Interviewer: What is the target, and where does the binder sit?

Designer: It is the small subunit of exodeoxyribonuclease 7. A 69-residue minibinder is modelled against its helices, on a hydrophobic patch bordered by charged residues, mostly glutamates. Both the structures and the effects on binding come from computation, not measurement.

Interviewer: The target sequence is: MNMTENANTADVSGYSFEKAVAELESIVARLERGDVALDESIAIYERGEALKKHCETLLNAAEKRIEKIRLDRAGKPQGVEPLDGE

The starting binder, our first template, is: QSMVEKIKELLKAGDIEGAKAYIREEKAKAEDDSPRFLVEMFKLFIAEPPEGMTASESIKLFEEVVLPQ

In silico complex, binder last:
């Protein structure tokens, strides 16, 4: 099924880190077995890259949050809002 | 010498269970939820999988020992 262009990755932004990693593992395993048609392989590869990018985004945000907490331990509480969204 | 180099050494030697045990120890020291630990493990197992493992095997190991069960 290769009719899911924008929908192919649209739901990825809502994934937890753990869910994204689990699906990425499944995608990589399928591609390694070579049991996916060429056009489906392209779509699944694109989804895998989106999942990997999503993981990176979540990790980067978490790192920024920890650095913000360290700065707050110097006596200036800043809450738990996203680090760059205030 | 580094945590990452030690893990790579154990995996290269084929000591998968030793690598898992070491990663769990380091995870506990890093306060489990440490983003820095997660970033390092993500790079090691997912971004550039170790020599001698398939990418899917490497991601599966990451899921098993790095992520919460």
């Amino acid at each position: 099924m290769n009719m899911t262009e924008n929908a192919n990755t649209a739901d990825v932004s809502g994934y937890s880190f753990e869910k994204a990693v689990a699906e990425l593992e499944s995608i990589v395993a399928r591609l390694e077995r070579g049991d996916v048609a060429l056009d489906e392989s392209i779509a699944i590869y694109e989804r895998g890259e989106a999942l990997k990018k999503h993981c990176e985004t979540l990790l980067n945000a978490a790192e920024k949050r920890i650095e913000k907490i360290r700065l707050d331990r110097a006596g200036k509480p800043q809450g738990v809002e996203p680090l760059d969204g205030e | 010498q580094s945590m990452v180099e030690k893990i790579k050494e154990l995996l290269k030697a084929g000591d998968i269970e030793g690598a898992k045990a070491y990663i769990r120890e380091e995870k506990a020291k890093a306060e489990d939820d440490s983003p820095r630990f997660l970033v390092e493990m993500f790079k090691l197992f997912i971004a550039e999988p170790p020599e001698g493992m398939t990418a899917s095997e490497s991601i599966k190991l990451f899921e098993e020992v790095v992520l919460p069960q």

Is I59E a gain-of-affinity substitution?

Designer: No, it sharply reduces predicted affinity. Binder Ile59, on helix 4, lies against target Leu24, Glu25 and Val28. With glutamate there, the binder cannot be placed reliably. Burying a charge among hydrophobic residues, beside another acid, is probably costly.

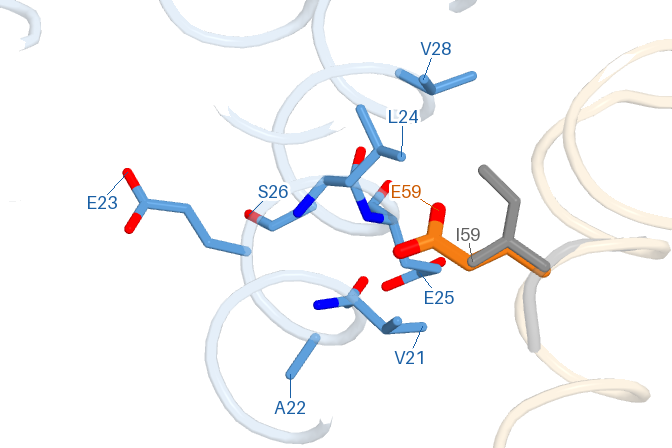
I59E overlaid on the template's pose near target Leu24, Glu25 and Val28, with the old side chain gray, the new one orange and target residues blue. Only one of the repeated predictions is pictured each time, with dashes for its possible hydrogen bonds; only those that persist from model to model count as bonds in the text.

Interviewer: Any binding penalty from I59Q?

Designer: Yes, a large predicted penalty, again with no dependable binding mode. Glutamine is neutral, so charge cannot be the whole problem. The patch around target Leu24 and Val28 seems to need a nonpolar partner.

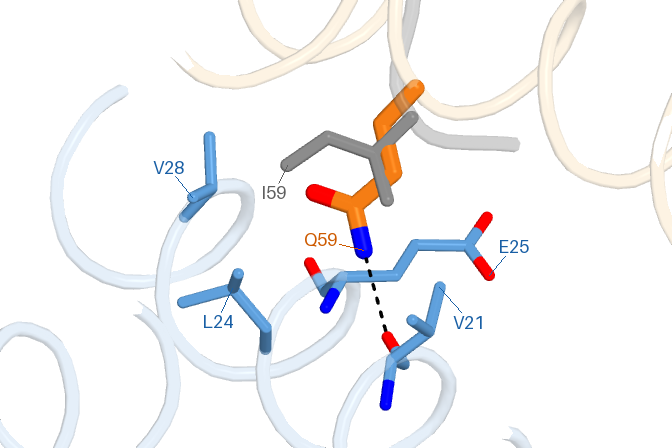
I59Q beside target Val21, Leu24, Glu25 and Val28.

Interviewer: Assume F42M is introduced. Is binding predicted to drop?

Designer: Yes, it's predicted to drop steeply. Binder Phe42, on helix 3, spans target Phe17, Lys52, Cys55, Glu56 and Leu59, whereas the mutant's placement is uncertain. Methionine is hydrophobic too, but its flexible chain probably cannot replace a broad, rigid ring.

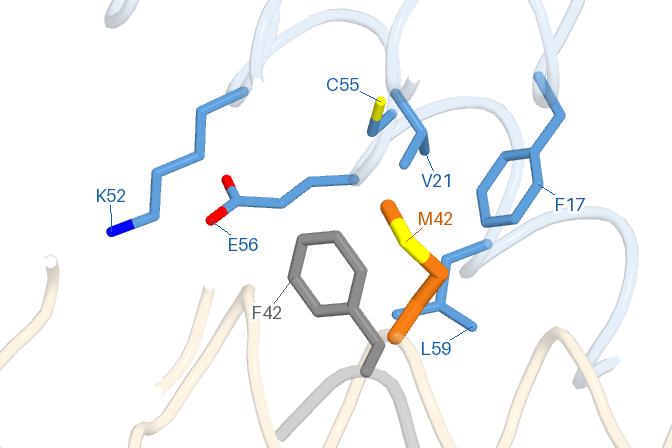
F42M among target Phe17, Lys52, Cys55, Glu56 and Leu59.

Interviewer: Does P35H/I46F gain affinity?

Designer: No, predicted affinity falls greatly. On binder helix 3, Pro35 touches target Ala62, Glu63 and Ile66, while Ile46 meets target Val21. The larger rings may crowd those spots, but there is no trustworthy complex to show it, and neither substitution can be blamed alone.

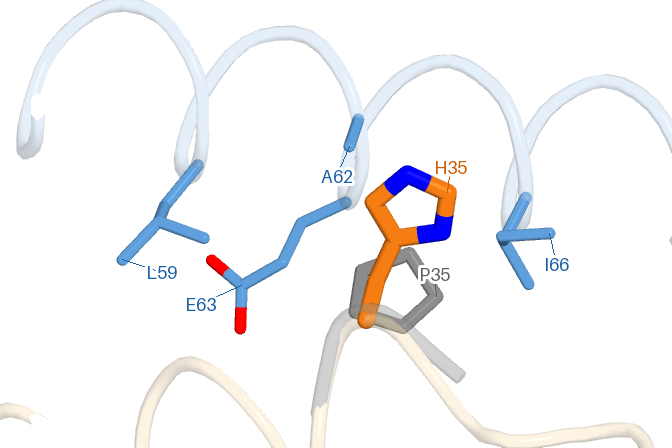
P35H overlaid on the template's pose near target Ala62, Glu63 and Ile66.

Interviewer: Any penalty from L38V/I59H?

Designer: Yes, a heavy one in the prediction, which leaves the docking unresolved. Binder Leu38, on helix 3, rests on target Leu59, and valine may be too short to reach. Histidine puts a polar ring at binder position 59, which could be enough by itself, judging by the earlier polar replacements.

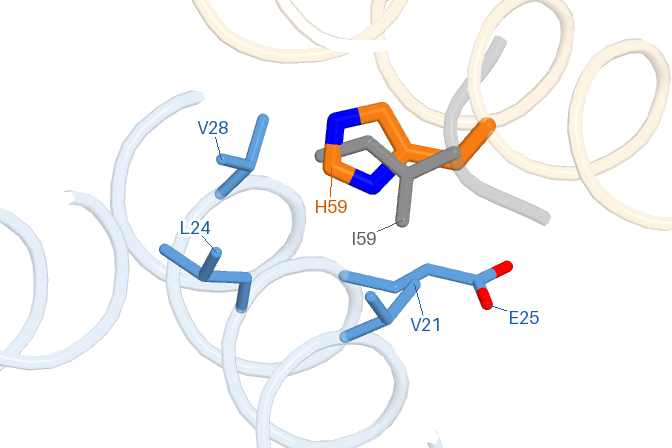
I59H beside target Val21, Leu24, Glu25 and Val28.

Interviewer: Suppose L67A goes in. Is binding expected to drop?

Designer: Yes, it's expected to drop, though less than for the preceding mutants. Binder Leu67 sits in a loop and covers target Phe17 and Val21. Alanine probably leaves that hydrophobic surface exposed, although this mutant's contacts are too uncertain to read.

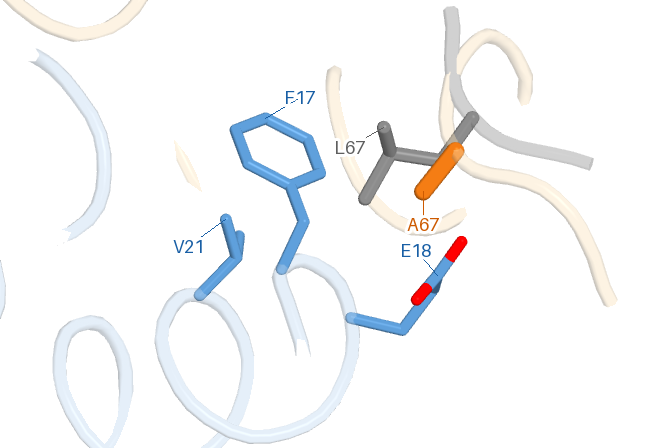
L67A near target Phe17, Glu18 and Val21.

Interviewer: Is L38A/F42I a gain-of-affinity pair?

Designer: No, modelled affinity is much lower, with no convincing arrangement of the chains. Binder Leu38 and Phe42 both press on target Leu59. Shrinking them together plausibly hollows out the interface, but their shares cannot be separated.

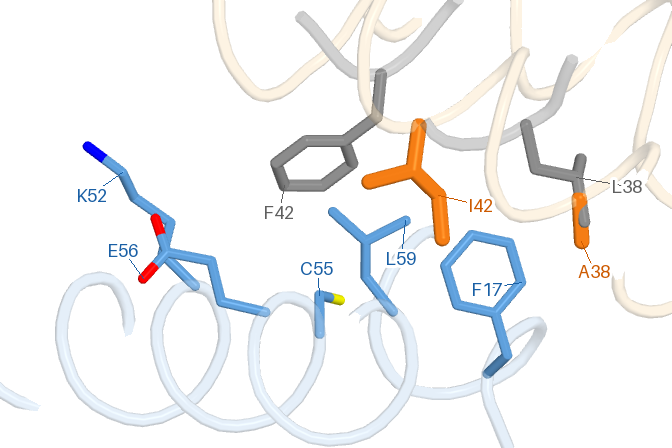
L38A/F42I with target Phe17, Cys55, Glu56 and Leu59.

Interviewer: Does F42L/I59T carry a binding penalty?

Designer: Yes, a severe computed penalty, and the binder's position becomes unclear. Leucine removes the ring that meets target Phe17 and Leu59. Threonine keeps isoleucine's branching but offers target Leu24 and Val28 a smaller, more polar group. Either could be responsible, and the starting design remains the template.

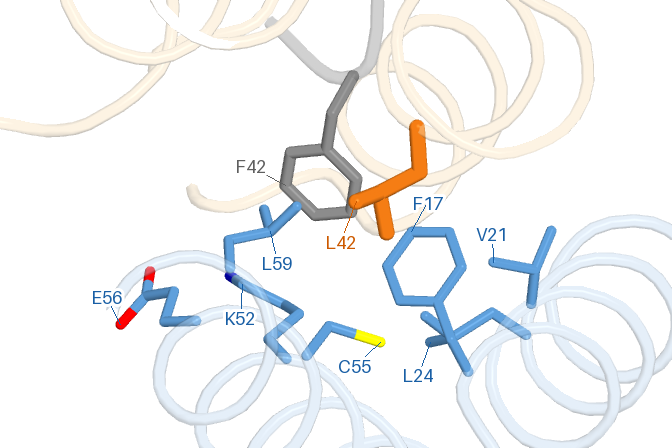
F42L among target Phe17, Lys52, Cys55 and Leu59.

Interviewer: Assume R36E is introduced. Is binding predicted to drop?

Designer: No, it's predicted to rise greatly. Binder Arg36, on helix 3, forms a salt bridge with target Glu67 but sits near the positive target Arg70. Glutamate gives up that bridge and pairs with Arg70 instead. Turning a repulsion into an attraction likely explains the gain. This mutant becomes the template.

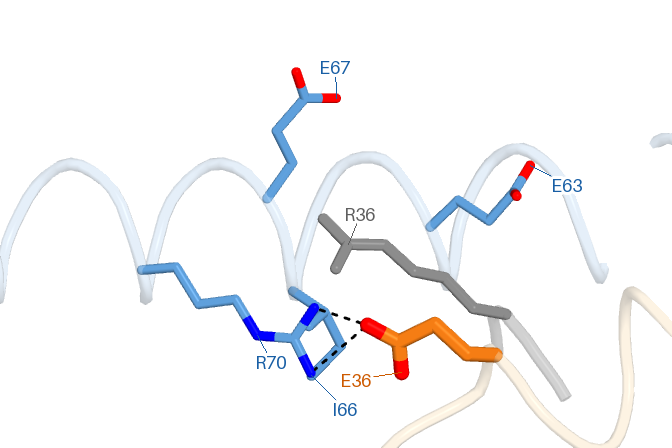
R36E near target Glu67 and Arg70.

Interviewer: Does P35I/E63R bring a gain in affinity?

Designer: Yes, predicted affinity improves. Binder Glu63, on helix 4, touches target Val21 and lies near the like charge of target Glu25. Arginine lies along target Val21, Ala22 and Glu25 and forms a salt bridge with that glutamate. Binder Ile35 keeps proline's partners, target Ala62, Glu63 and Ile66. The charge reversal is an appealing explanation, but isoleucine may contribute too. Both join the template.

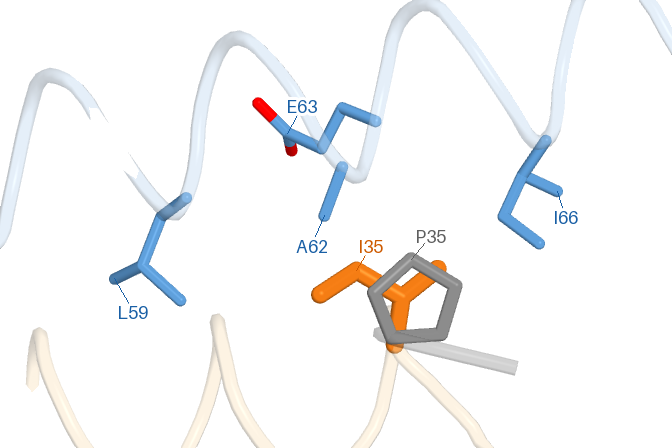
P35I beside target Ala62, Glu63 and Ile66.

Interviewer: Any binding penalty from I59L/R63K?

Designer: Yes, a large one is predicted, and no reliable complex emerges, although both changes are conservative. Leucine branches differently and may fit target Leu24 and Val28 less well. Lysine keeps the charge facing target Glu25 but lacks arginine's broad guanidinium group. The pair doesn't reveal which matters more.

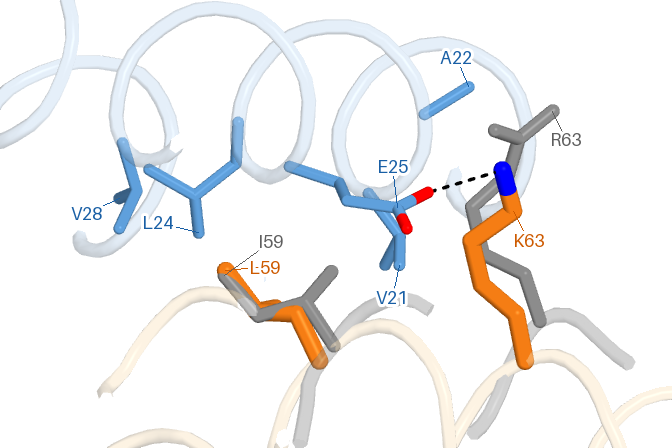
I59L/R63K with target Val21, Ala22, Leu24, Glu25 and Val28.

Interviewer: With R63N alone, is binding expected to drop?

Designer: Yes, it's expected to fall a long way. Asparagine makes a hydrogen bond to target Glu25, but the salt bridge goes, along with arginine's packing against target Val21, Ala22 and Glu25. That suggests binder position 63 benefits from reach and charge that a short amide cannot supply.

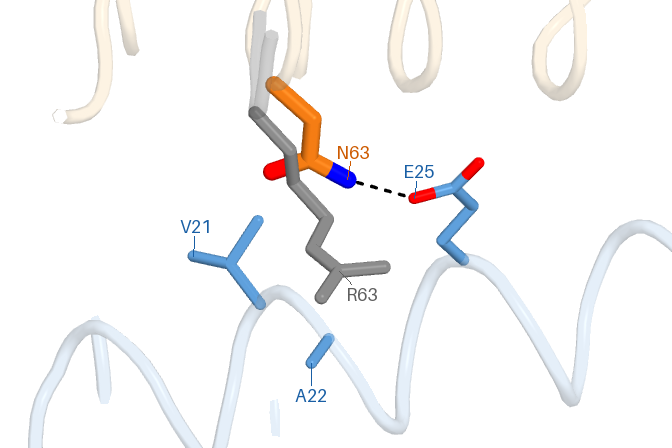
R63N near target Val21, Ala22 and Glu25.

Interviewer: Is L67I a gain-of-affinity substitution?

Designer: No, predicted affinity is about unchanged. In the current template, binder Leu67 touches target Phe17, Glu18 and Val21. Isoleucine loses Glu18 but keeps the hydrophobic partners. Given the loss with alanine, enough bulk to cover those seems to be what counts. Leucine stays.

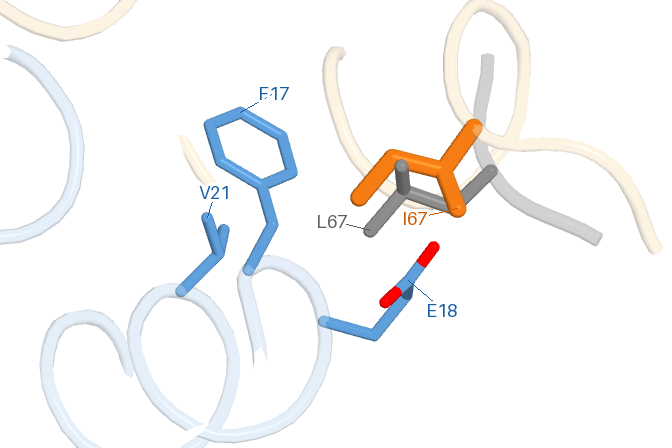
L67I beside target Phe17, Glu18 and Val21.

Interviewer: Any penalty from V39R?

Designer: None; it's a predicted bonus. Binder Val39, on helix 3, contacts target Leu59 and Glu63. Arginine still lies against Leu59, while forming salt bridges with target Glu56 and Glu63 and a hydrogen bond to target Asn60. Its aliphatic stem apparently does valine's job as its charged tip reaches the acidic rim. V39R enters the template.

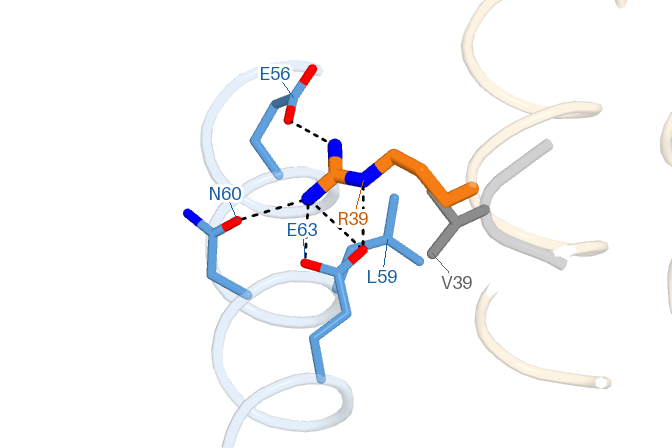
V39R among target Glu56, Leu59, Asn60 and Glu63.

Interviewer: Assume A47E is added. Is binding predicted to drop?

Designer: No, it's predicted to stay roughly level. Binder Ala47, on helix 3, has no consistent contact with the target. Glutamate comes near target Glu56, yet the like charges bring no evident cost, perhaps because solvent screens them. The template keeps alanine.

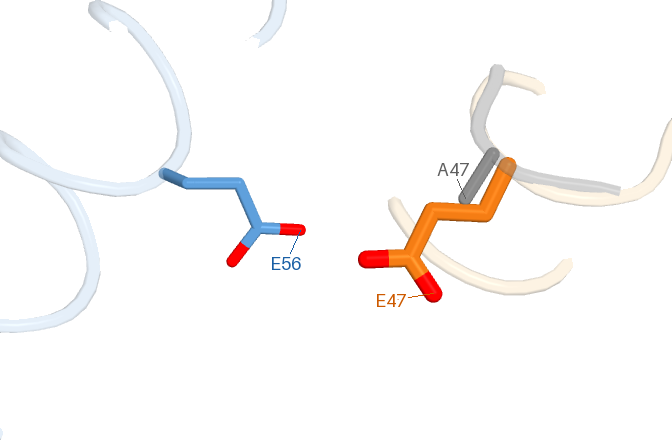
A47E near target Glu56.

Interviewer: Does I59K gain affinity?

Designer: No, it greatly reduces modelled affinity, and the binder has no well-defined placement. Lysine might seem a match for target Glu25, but this position also faces target Leu24 and Val28. As with glutamate and glutamine, losing nonpolar packing is the likely cause.

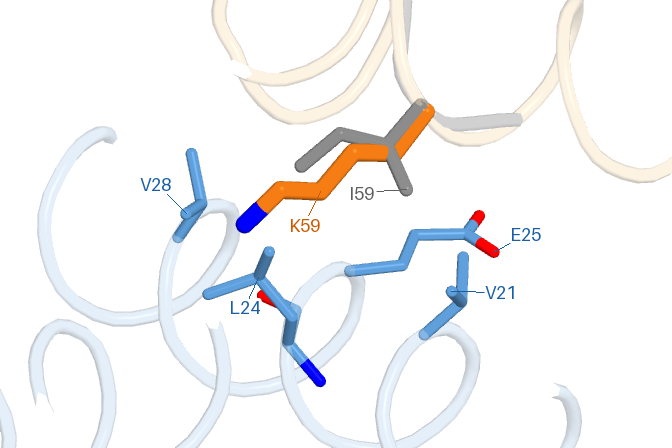
I59K overlaid on the template's pose near target Leu24, Glu25 and Val28.

Interviewer: Any binding penalty from S56A?

Designer: None to speak of in the prediction, and no bonus either. Binder Ser56, on helix 4, sits against target Val28 and Ala29 and hydrogen-bonds to target Glu32 through both backbone and side chain. Alanine keeps the packing and the backbone bond, so the hydroxyl appears dispensable. The template retains serine.

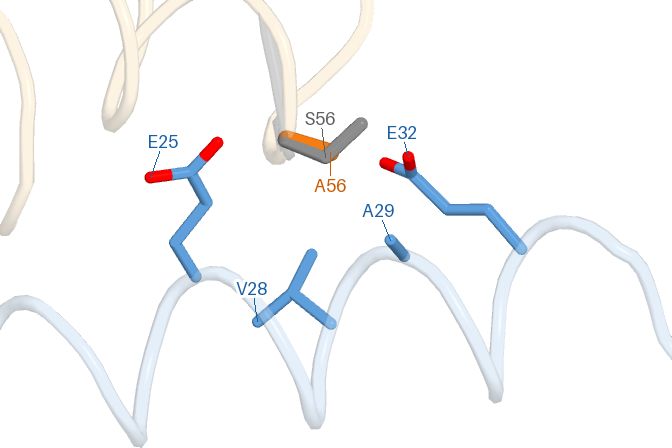
S56A beside target Val28, Ala29 and Glu32.

Interviewer: Which design ranks highest overall?

Designer: The one carrying P35I/R36E/V39R/E63R. It is predicted to bind far better than the start, with a confidently modelled interface. Its sequence is: QSMVEKIKELLKAGDIEGAKAYIREEKAKAEDDSIEFLREMFKLFIAEPPEGMTASESIKLFREVVLPQ

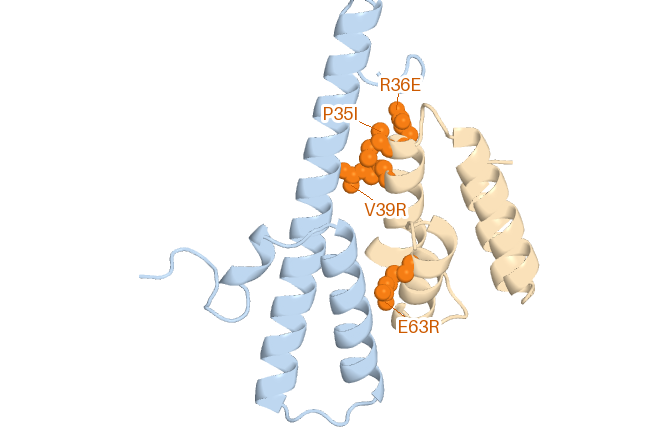
The final complex, with the target pale blue, the binder pale orange and the P35I/R36E/V39R/E63R side chains as orange spheres.

Interviewer: So what does this target want from a binder?

Designer: The predictions favor a closely fitted hydrophobic centre. That means an aromatic ring at binder position 42, against target Phe17 and Leu59, and isoleucine at 59, against target Leu24 and Val28. Binder position 67 takes leucine or isoleucine. Binder Ile35, Leu38, Ile46 and Phe62 add packing, though no mutant isolates their contributions.

Around that centre, they favor complementary charges: binder Glu36 facing target Arg70, binder Arg39 reaching target Glu56 and Glu63, and binder Arg63 pairing with target Glu25. Binder positions 47 and 56 tolerate the substitutions tried. The predictions argue against polar or charged residues at binder position 59, giving up the ring at 42, trimming 67 to alanine, or putting a short neutral side chain at 63.